# A nanobody on the helices and strands of an SCP2 domain

The surface this nanobody covers is largely hydrophobic, formed by helices and strands, with an acidic stretch along one edge. It belongs to an SCP2 domain-containing protein from a Candidatus Lokiarchaeota archaeon.

Target: MVDMKLASEVKGLRDKGFGDDPKLVLKIFELMKQASAEIDDLQEELEDIDEFVGQMVVEDKDFKWWVKIGDGTFDYGEGESSDPSFTMSGNWETMGGLMSGEMIN

Starting nanobody: EVQLVESGGGLVQPGGSLRLSCAASGYTSSINVMGWYRQAPGKGREFVAAIYNTGITVYADSVKGRFTISRDNSKNTVYLQMNSLRAEDTAVYYCAAALGPSFIPLYWGQGTQVTVSS

Co-folded model of the target and the binder:
Amino acid sequence: MVDMKLASEVKGLRDKGFGDDPKLVLKIFELMKQASAEIDDLQEELEDIDEFVGQMVVEDKDFKWWVKIGDGTFDYGEGESSDPSFTMSGNWETMGGLMSGEMIN
Amino acid sequence: EVQLVESGGGLVQPGGSLRLSCAASGYTSSINVMGWYRQAPGKGREFVAAIYNTGITVYADSVKGRFTISRDNSKNTVYLQMNSLRAEDTAVYYCAAALGPSFIPLYWGQGTQVTVSS
Repeated sequence: MVDMKLASEVKGLRDKGFGDDPKLVLKIFELMKQASAEIDDLQEELEDIDEFVGQMVVEDKDFKWWVKIGDGTFDYGEGESSDPSFTMSGNWETMGGLMSGEMIN
Repeated sequence: EVQLVESGGGLVQPGGSLRLSCAASGYTSSINVMGWYRQAPGKGREFVAAIYNTGITVYADSVKGRFTISRDNSKNTVYLQMNSLRAEDTAVYYCAAALGPSFIPLYWGQGTQVTVSS
């Protein structure tokens, strides 16, 4: 079941930003993990995709996280992955901006 | 609802180039990320490249340096320039659109065939 308190919190973070705390981006990925487990349409899309891993790096905050998508799953974690399919790096202004800003209705 | 229409596929010799296009229509203001996946026979859909609304791009390691994704801001159209094509690039290429930064596509085009053969 998707945590509705988490959903409300994520909406607030995406609307207002994450300030100087990059760890708050992980709440978005936790919400997506919960949604992917509960929403049949998302589960079906994940089953059609070969697994890939994205590594995200916030260069000026010494913060990293990874996301794993496909083969029927969505997962994420703080830190480095061992074999990423791609790496996306940037300063916090850039990386935080990608995770927040004007959002999907 | 979003509709995605791909074009530009075809038959090309190894070392050649193709440019794929994907036009998005409908309620496109909800799309944060557009990109390309590809599917070879007997395999699932493999991530190729994506571009965020901000213009930031990501590429799978297997295509980095050979493929370039770009966006026409005025038309909700995404392009994939594919250079130095190899036999292993042979696949149906699908345009995809995702909500938010998760890269989980919710909308797909019908696909365009790219065949790299001597």

All structures and outcomes here are model predictions, untested by experiment. Residues are numbered sequentially along each chain, not by an antibody scheme. Every substitution is in the binder, and each trial is compared with the template, the best design so far.

## The CDR loops and the hydrophobic face

Q: What do S29T in CDR1 and V58L in CDR2 do together?

A: The pair comes out behind in the prediction. Ser29 has no steady contact, whereas Val58 rests on target Phe86 and Met88. The variant cannot be placed reliably, so contacts cannot show which substitution matters.

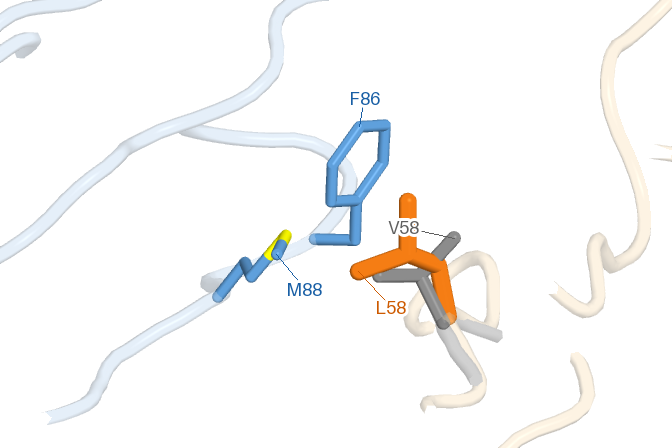
V58L beside target Phe86 and Met88, with the old side chain gray, the new one orange and target residues blue. In every panel, a dashed line is a polar contact in that particular model; a bond that most other predictions lack is treated as absent in the text.

Q: How does I104Y in CDR3 fare?

A: Computed binding holds about level. Isoleucine lies against target Leu46, Ile69 and Phe74. Tyrosine keeps Leu46 and trades the others for Met32, while binder Tyr37 and Ser102 lose some packing. The ring seems tolerated without adding anything.

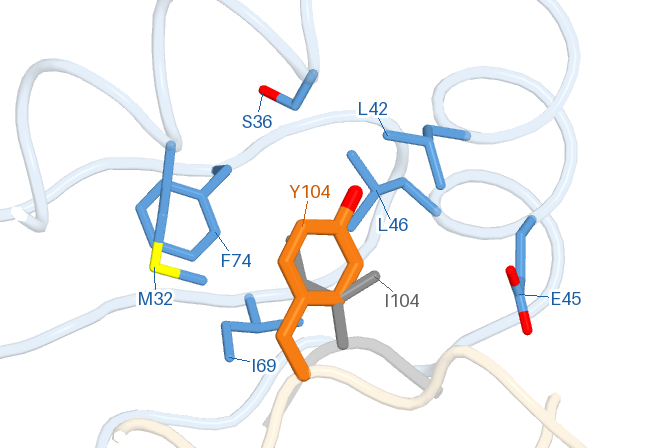
I104Y among target Met32, Leu46, Ile69 and Phe74.

Q: What follows from I56Q in CDR2 with G100Q in CDR3?

A: The modelled interaction is about as strong, though in a different pose. Position 56 exchanges packing on target Leu98 for a hydrogen bond to the target's Glu102 backbone. Like the glycine, Gln100 grazes target Arg14, and it also brushes Met32 and the C-terminal loop. The template stays.

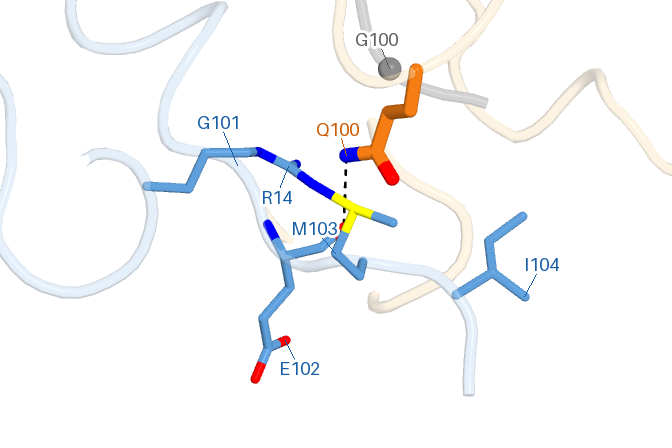
G100Q near target Arg14 and Gly101 through Ile104.

Q: What happens when Y52F removes a hydroxyl from CDR2?

A: Computed binding goes up, and this becomes the template. Both rings sit on target Met88 and Leu98, nonpolar neighbours that probably suit phenylalanine better. Contacts also shift elsewhere: binder Phe103 leaves target Phe86 for Phe29 and Met99, Pro101 reaches target Arg14, and the framework loses its backbone bonding to target Ser85.

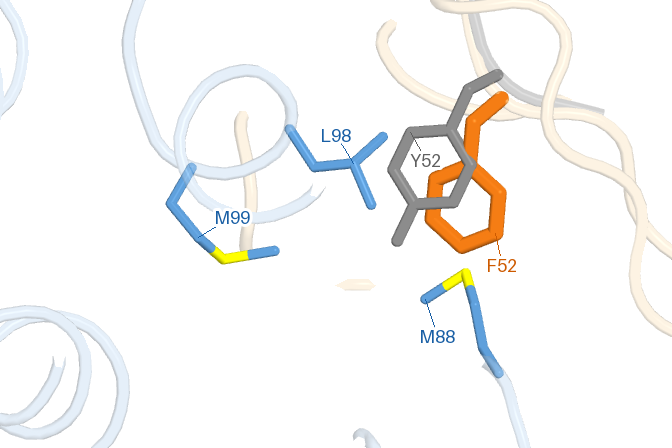
Y52F with target Met88, Leu98 and Met99.

Q: What does S30T do in CDR1?

A: Predicted binding hardly moves, so serine stays. The added methyl turns a glancing contact with target Ile104 into packing, but binder Pro101 loses target Arg14, perhaps cancelling the gain.

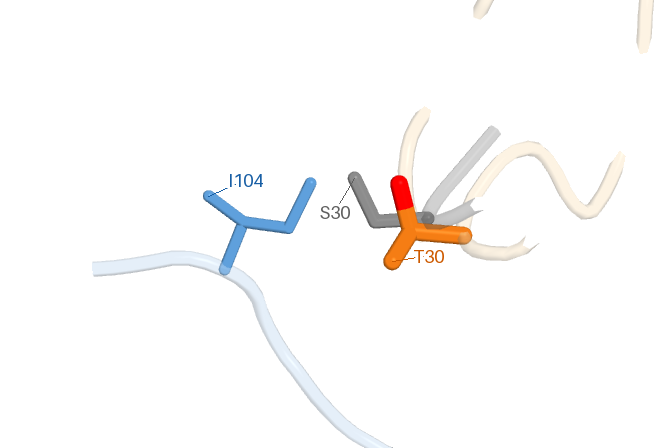
S30T beside target Ile104.

Q: How does CDR2 respond to F52S with T54Y?

A: The modelled interaction gets weaker, and the pose changes. Ser52 only skims target Leu98, where the ring covered both it and Met88. Position 54 moves from target Leu98 to Gly101 and Met103. Losing the ring is a plausible cause, though the substitutions are not separated.

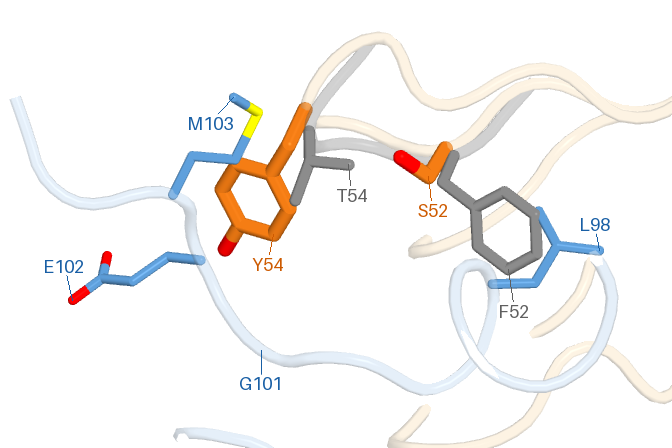
T54Y and F52S near target Leu98, Gly101 and Met103, with the old binder laid onto the new pose.

Q: What comes of N32H in CDR1 with P105D in CDR3?

A: This is a better predicted binder and the new template. Asn32 is only just in reach of target Leu98, while histidine hydrogen-bonds to that residue's backbone. Pro105 rests on target Ile49; aspartate instead meets Leu42 and makes a backbone hydrogen bond with Glu45. Proline lacks an amide hydrogen, so replacing it may help more than the charge does. Binder Ser102 also gains target Phe29 and Phe74 as some other packing lapses. Either substitution could account for the gain.

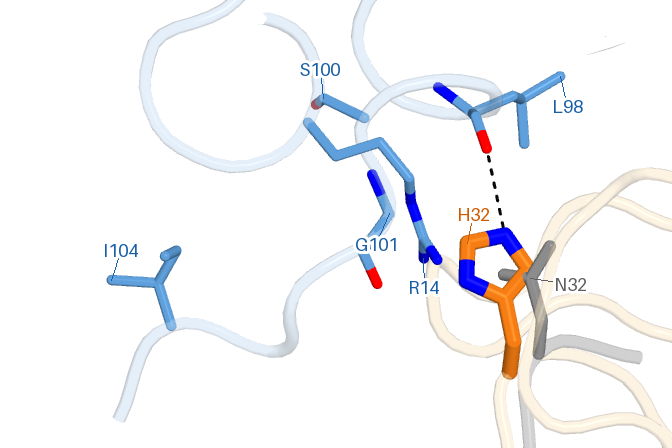
N32H near target Arg14, Leu98 and Ser100.

## CDR2 and the strand around target Phe86 and Met88

Q: What is the effect of N53I with V58F?

A: Computed binding goes down sharply. Neither residue at 53 has a steady contact. Phe58 meets target Phe86 and Met88 as valine does, but binder Thr54, Ser102 and Phe103 all lose packing. The larger ring may wedge the surfaces apart, although N53I could contribute.

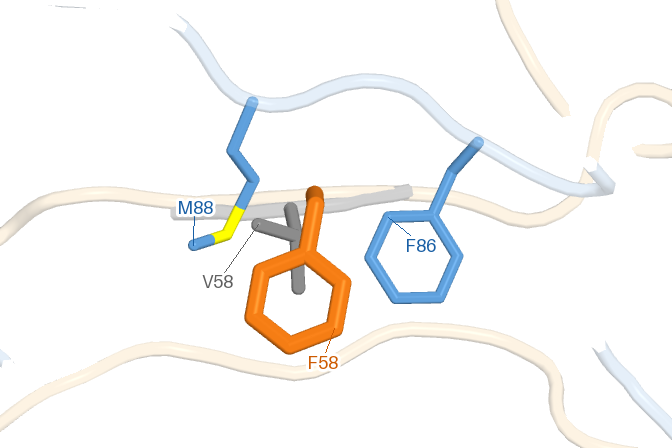
V58F against target Phe86 and Met88.

Q: And Y59V, one position along?

A: It comes out ahead in the prediction and is carried forward. Tyrosine grazes target Ser85 and Phe86, and valine grazes only Phe86. Binder Asp61 gains packing on target Ser85, but such small changes do not clearly explain the result.

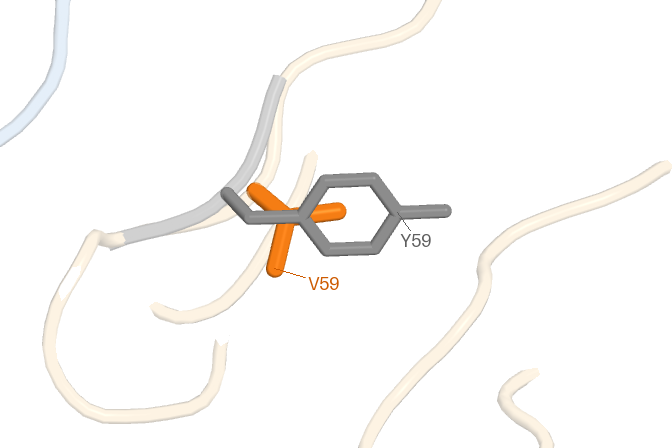
Y59V, with no target residue close enough to be drawn.

Q: What does V58T do alongside F103M in CDR3?

A: The modelled interaction gets stronger, and both enter the template. Threonine, shaped much like valine, stays on target Phe86 and Met88. Phe103 by now makes only faint contact with target Ile69, whereas flexible methionine settles against target Phe52. Binder Ile56 also regains target Met88. The credit cannot be divided between the two.

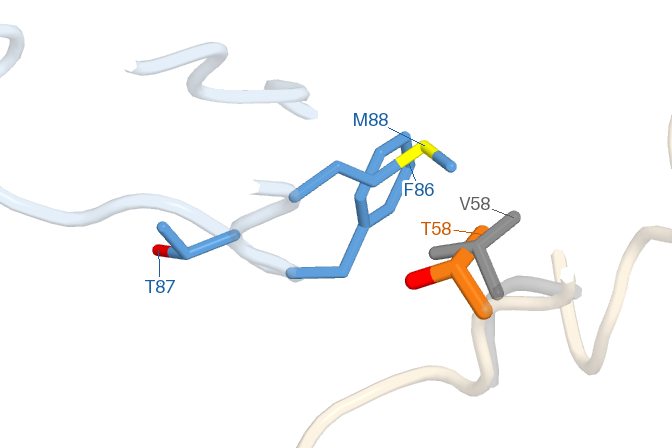
V58T beside target Phe86, Thr87 and Met88.

Q: How do S29G in CDR1 and F52V in CDR2 fare?

A: The variant is a much poorer predicted binder, with no dependable pose. Ser29 only brushes target Ile104, while binder Phe52 covers target Met88 and Leu98. Valine is probably too short to replace the ring, though glycine may also loosen CDR1.

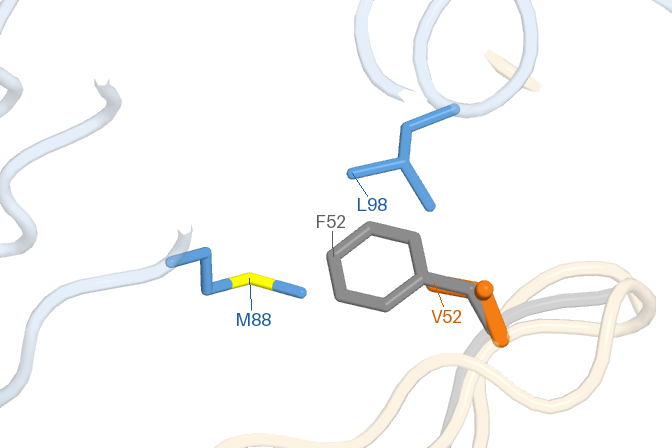
F52V near target Met88 and Leu98, with the variant laid onto the template's pose.

Q: What results from I56Y with I104V in CDR3?

A: The prediction is essentially a tie, and the template stands. Tyr56 preserves isoleucine's packing on target Met88, Thr94 and Leu98, adding a hydrogen bond to the Ser89 backbone. Val104 retains target Met32, Ile69 and Phe74, and binder Met103 picks up target Phe86. Both sites appear to allow some variation in size.

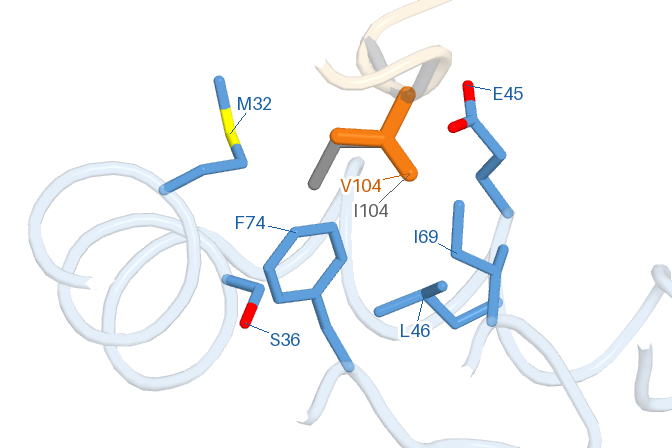
I104V among target Met32, Ile69 and Phe74.

Q: What about I56E alone?

A: It falls far behind in the prediction. Isoleucine lies on target Met88, Thr94 and Leu98, but with glutamate no reliable pose emerges. Since neutral glutamine and tyrosine are tolerated in paired trials, the likely cost is placing a charge on this mostly nonpolar patch.

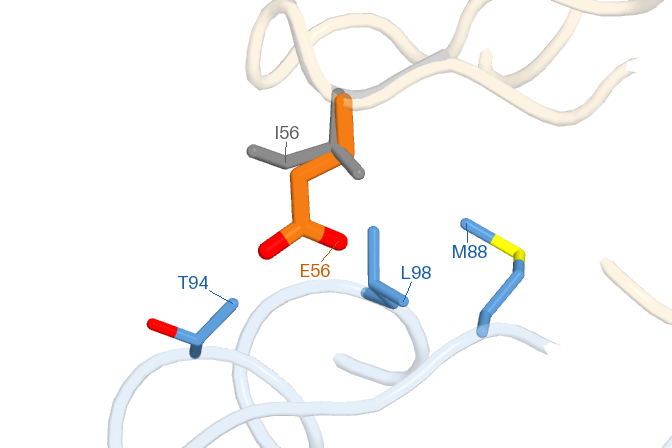
I56E near target Met88, Thr94 and Leu98, with the variant laid onto the template's pose.

Q: And T58L alone?

A: Computed binding goes down. Leucine still contacts target Phe86 and Met88, but binder Phe52 loses Met88. Together with the earlier leucine and phenylalanine variants, this suggests that bulk at 58 interferes with neighbouring packing.

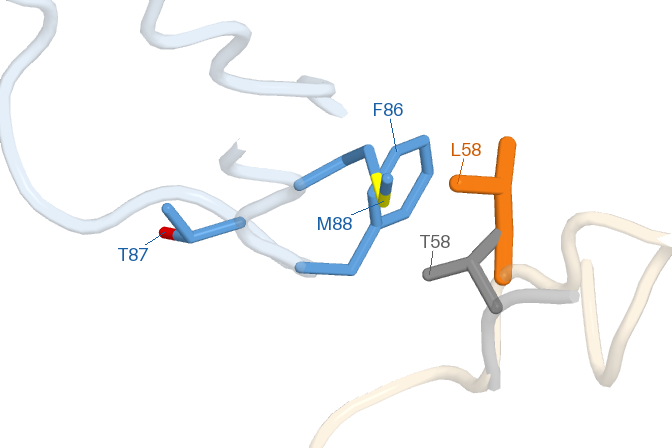
T58L against target Phe86, Thr87 and Met88.

## CDR3 and the helices around target Arg14 and Met32

Q: What happens with S29K in CDR1 and G100R in CDR3?

A: The modelled interaction gets weaker. Lys29 gives up serine's light touch on target Ile104. Where glycine grazes target Arg14, arginine brings a like charge close. Binder His32 loses its hydrogen bond to that residue, Pro101 loses its packing there, and Ile56 slips off target Met88. Repulsion is a reasonable inference, though G100R is not isolated.

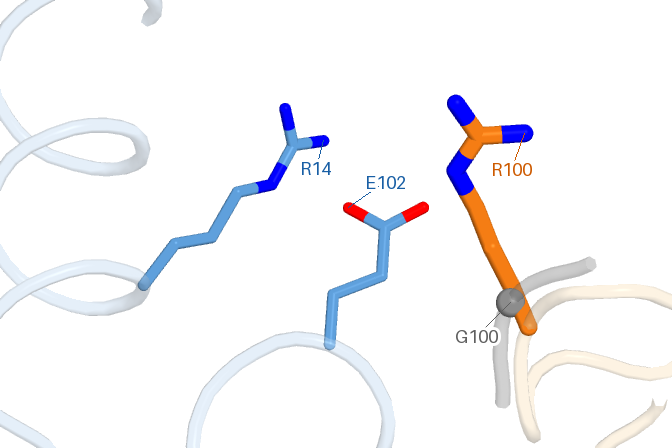
G100R near target Arg14 and Glu102.

Q: What do S102W and I104N do together?

A: Computed binding drops steeply, and the variant has no trustworthy pose. Ser102 fits against target Phe29, Met32 and Phe74, and binder Ile104 against target Met32, Ile69 and Phe74. Tryptophan may overfill the first site, while asparagine may leave a polar amide unsatisfied in the second.

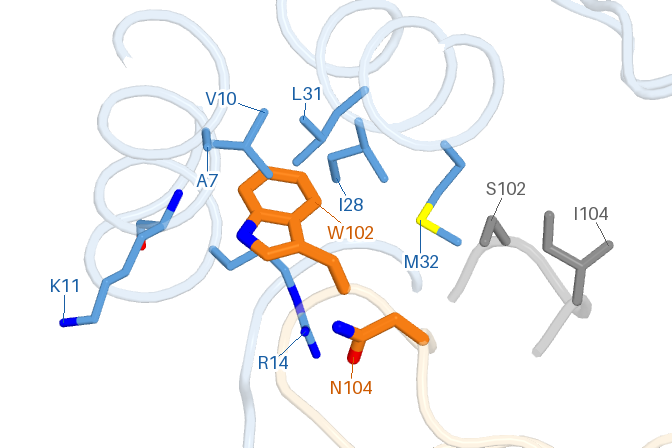
S102W and I104N with target Arg14, Ile28, Leu31 and Met32, the variant laid onto the template's pose.

## The interface as a whole

The best design carries N32H, Y52F, V58T, Y59V, F103M and P105D. It is a far better predicted binder than the start, with a confidently modelled interface.

Its sequence: EVQLVESGGGLVQPGGSLRLSCAASGYTSSIHVMGWYRQAPGKGREFVAAIFNTGITTVADSVKGRFTISRDNSKNTVYLQMNSLRAEDTAVYYCAAALGPSMIDLYWGQGTQVTVSS

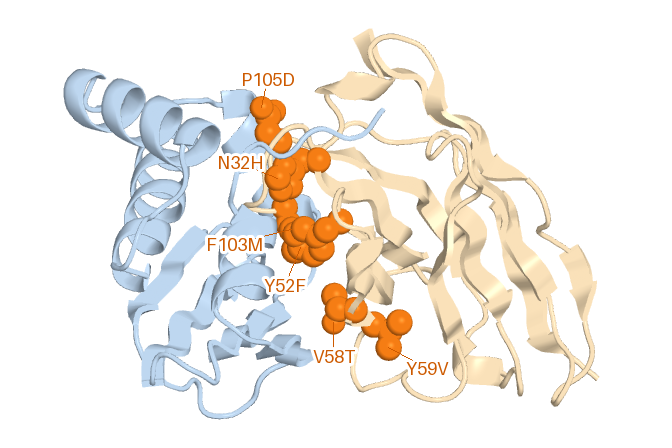
The final complex, target pale blue and binder pale orange, with side chains that differ from the start as orange spheres.

Over target Phe86, Met88, Thr94 and Leu98, the predictions favor phenylalanine at binder position 52, an uncharged residue such as isoleucine or tyrosine at 56, and compact threonine or valine at 58. Valine is preferred to tyrosine at 59.

In CDR3, they favor a small residue at 102 and a hydrophobic one at 104, facing target Met32 and Phe74. Met103 against target Phe52, Asp105 beside target Glu45, and CDR1's hydrogen-bonding His32 are favored too, though each arrives as half of a pair. The framework completes the interface, with Tyr37, Phe47 and Trp108 packing around target Ile49 and Phe52, and Gly44 and Arg45 making backbone hydrogen bonds along the target's Asp48 to Asp50 stretch.

The predictions disfavor negative charge at 56 and bulk at 58. Less certainly, because the evidence comes from pairs, they also disfavor a small residue at 52, positive charge at 100 near target Arg14, and tryptophan at 102 combined with asparagine at 104.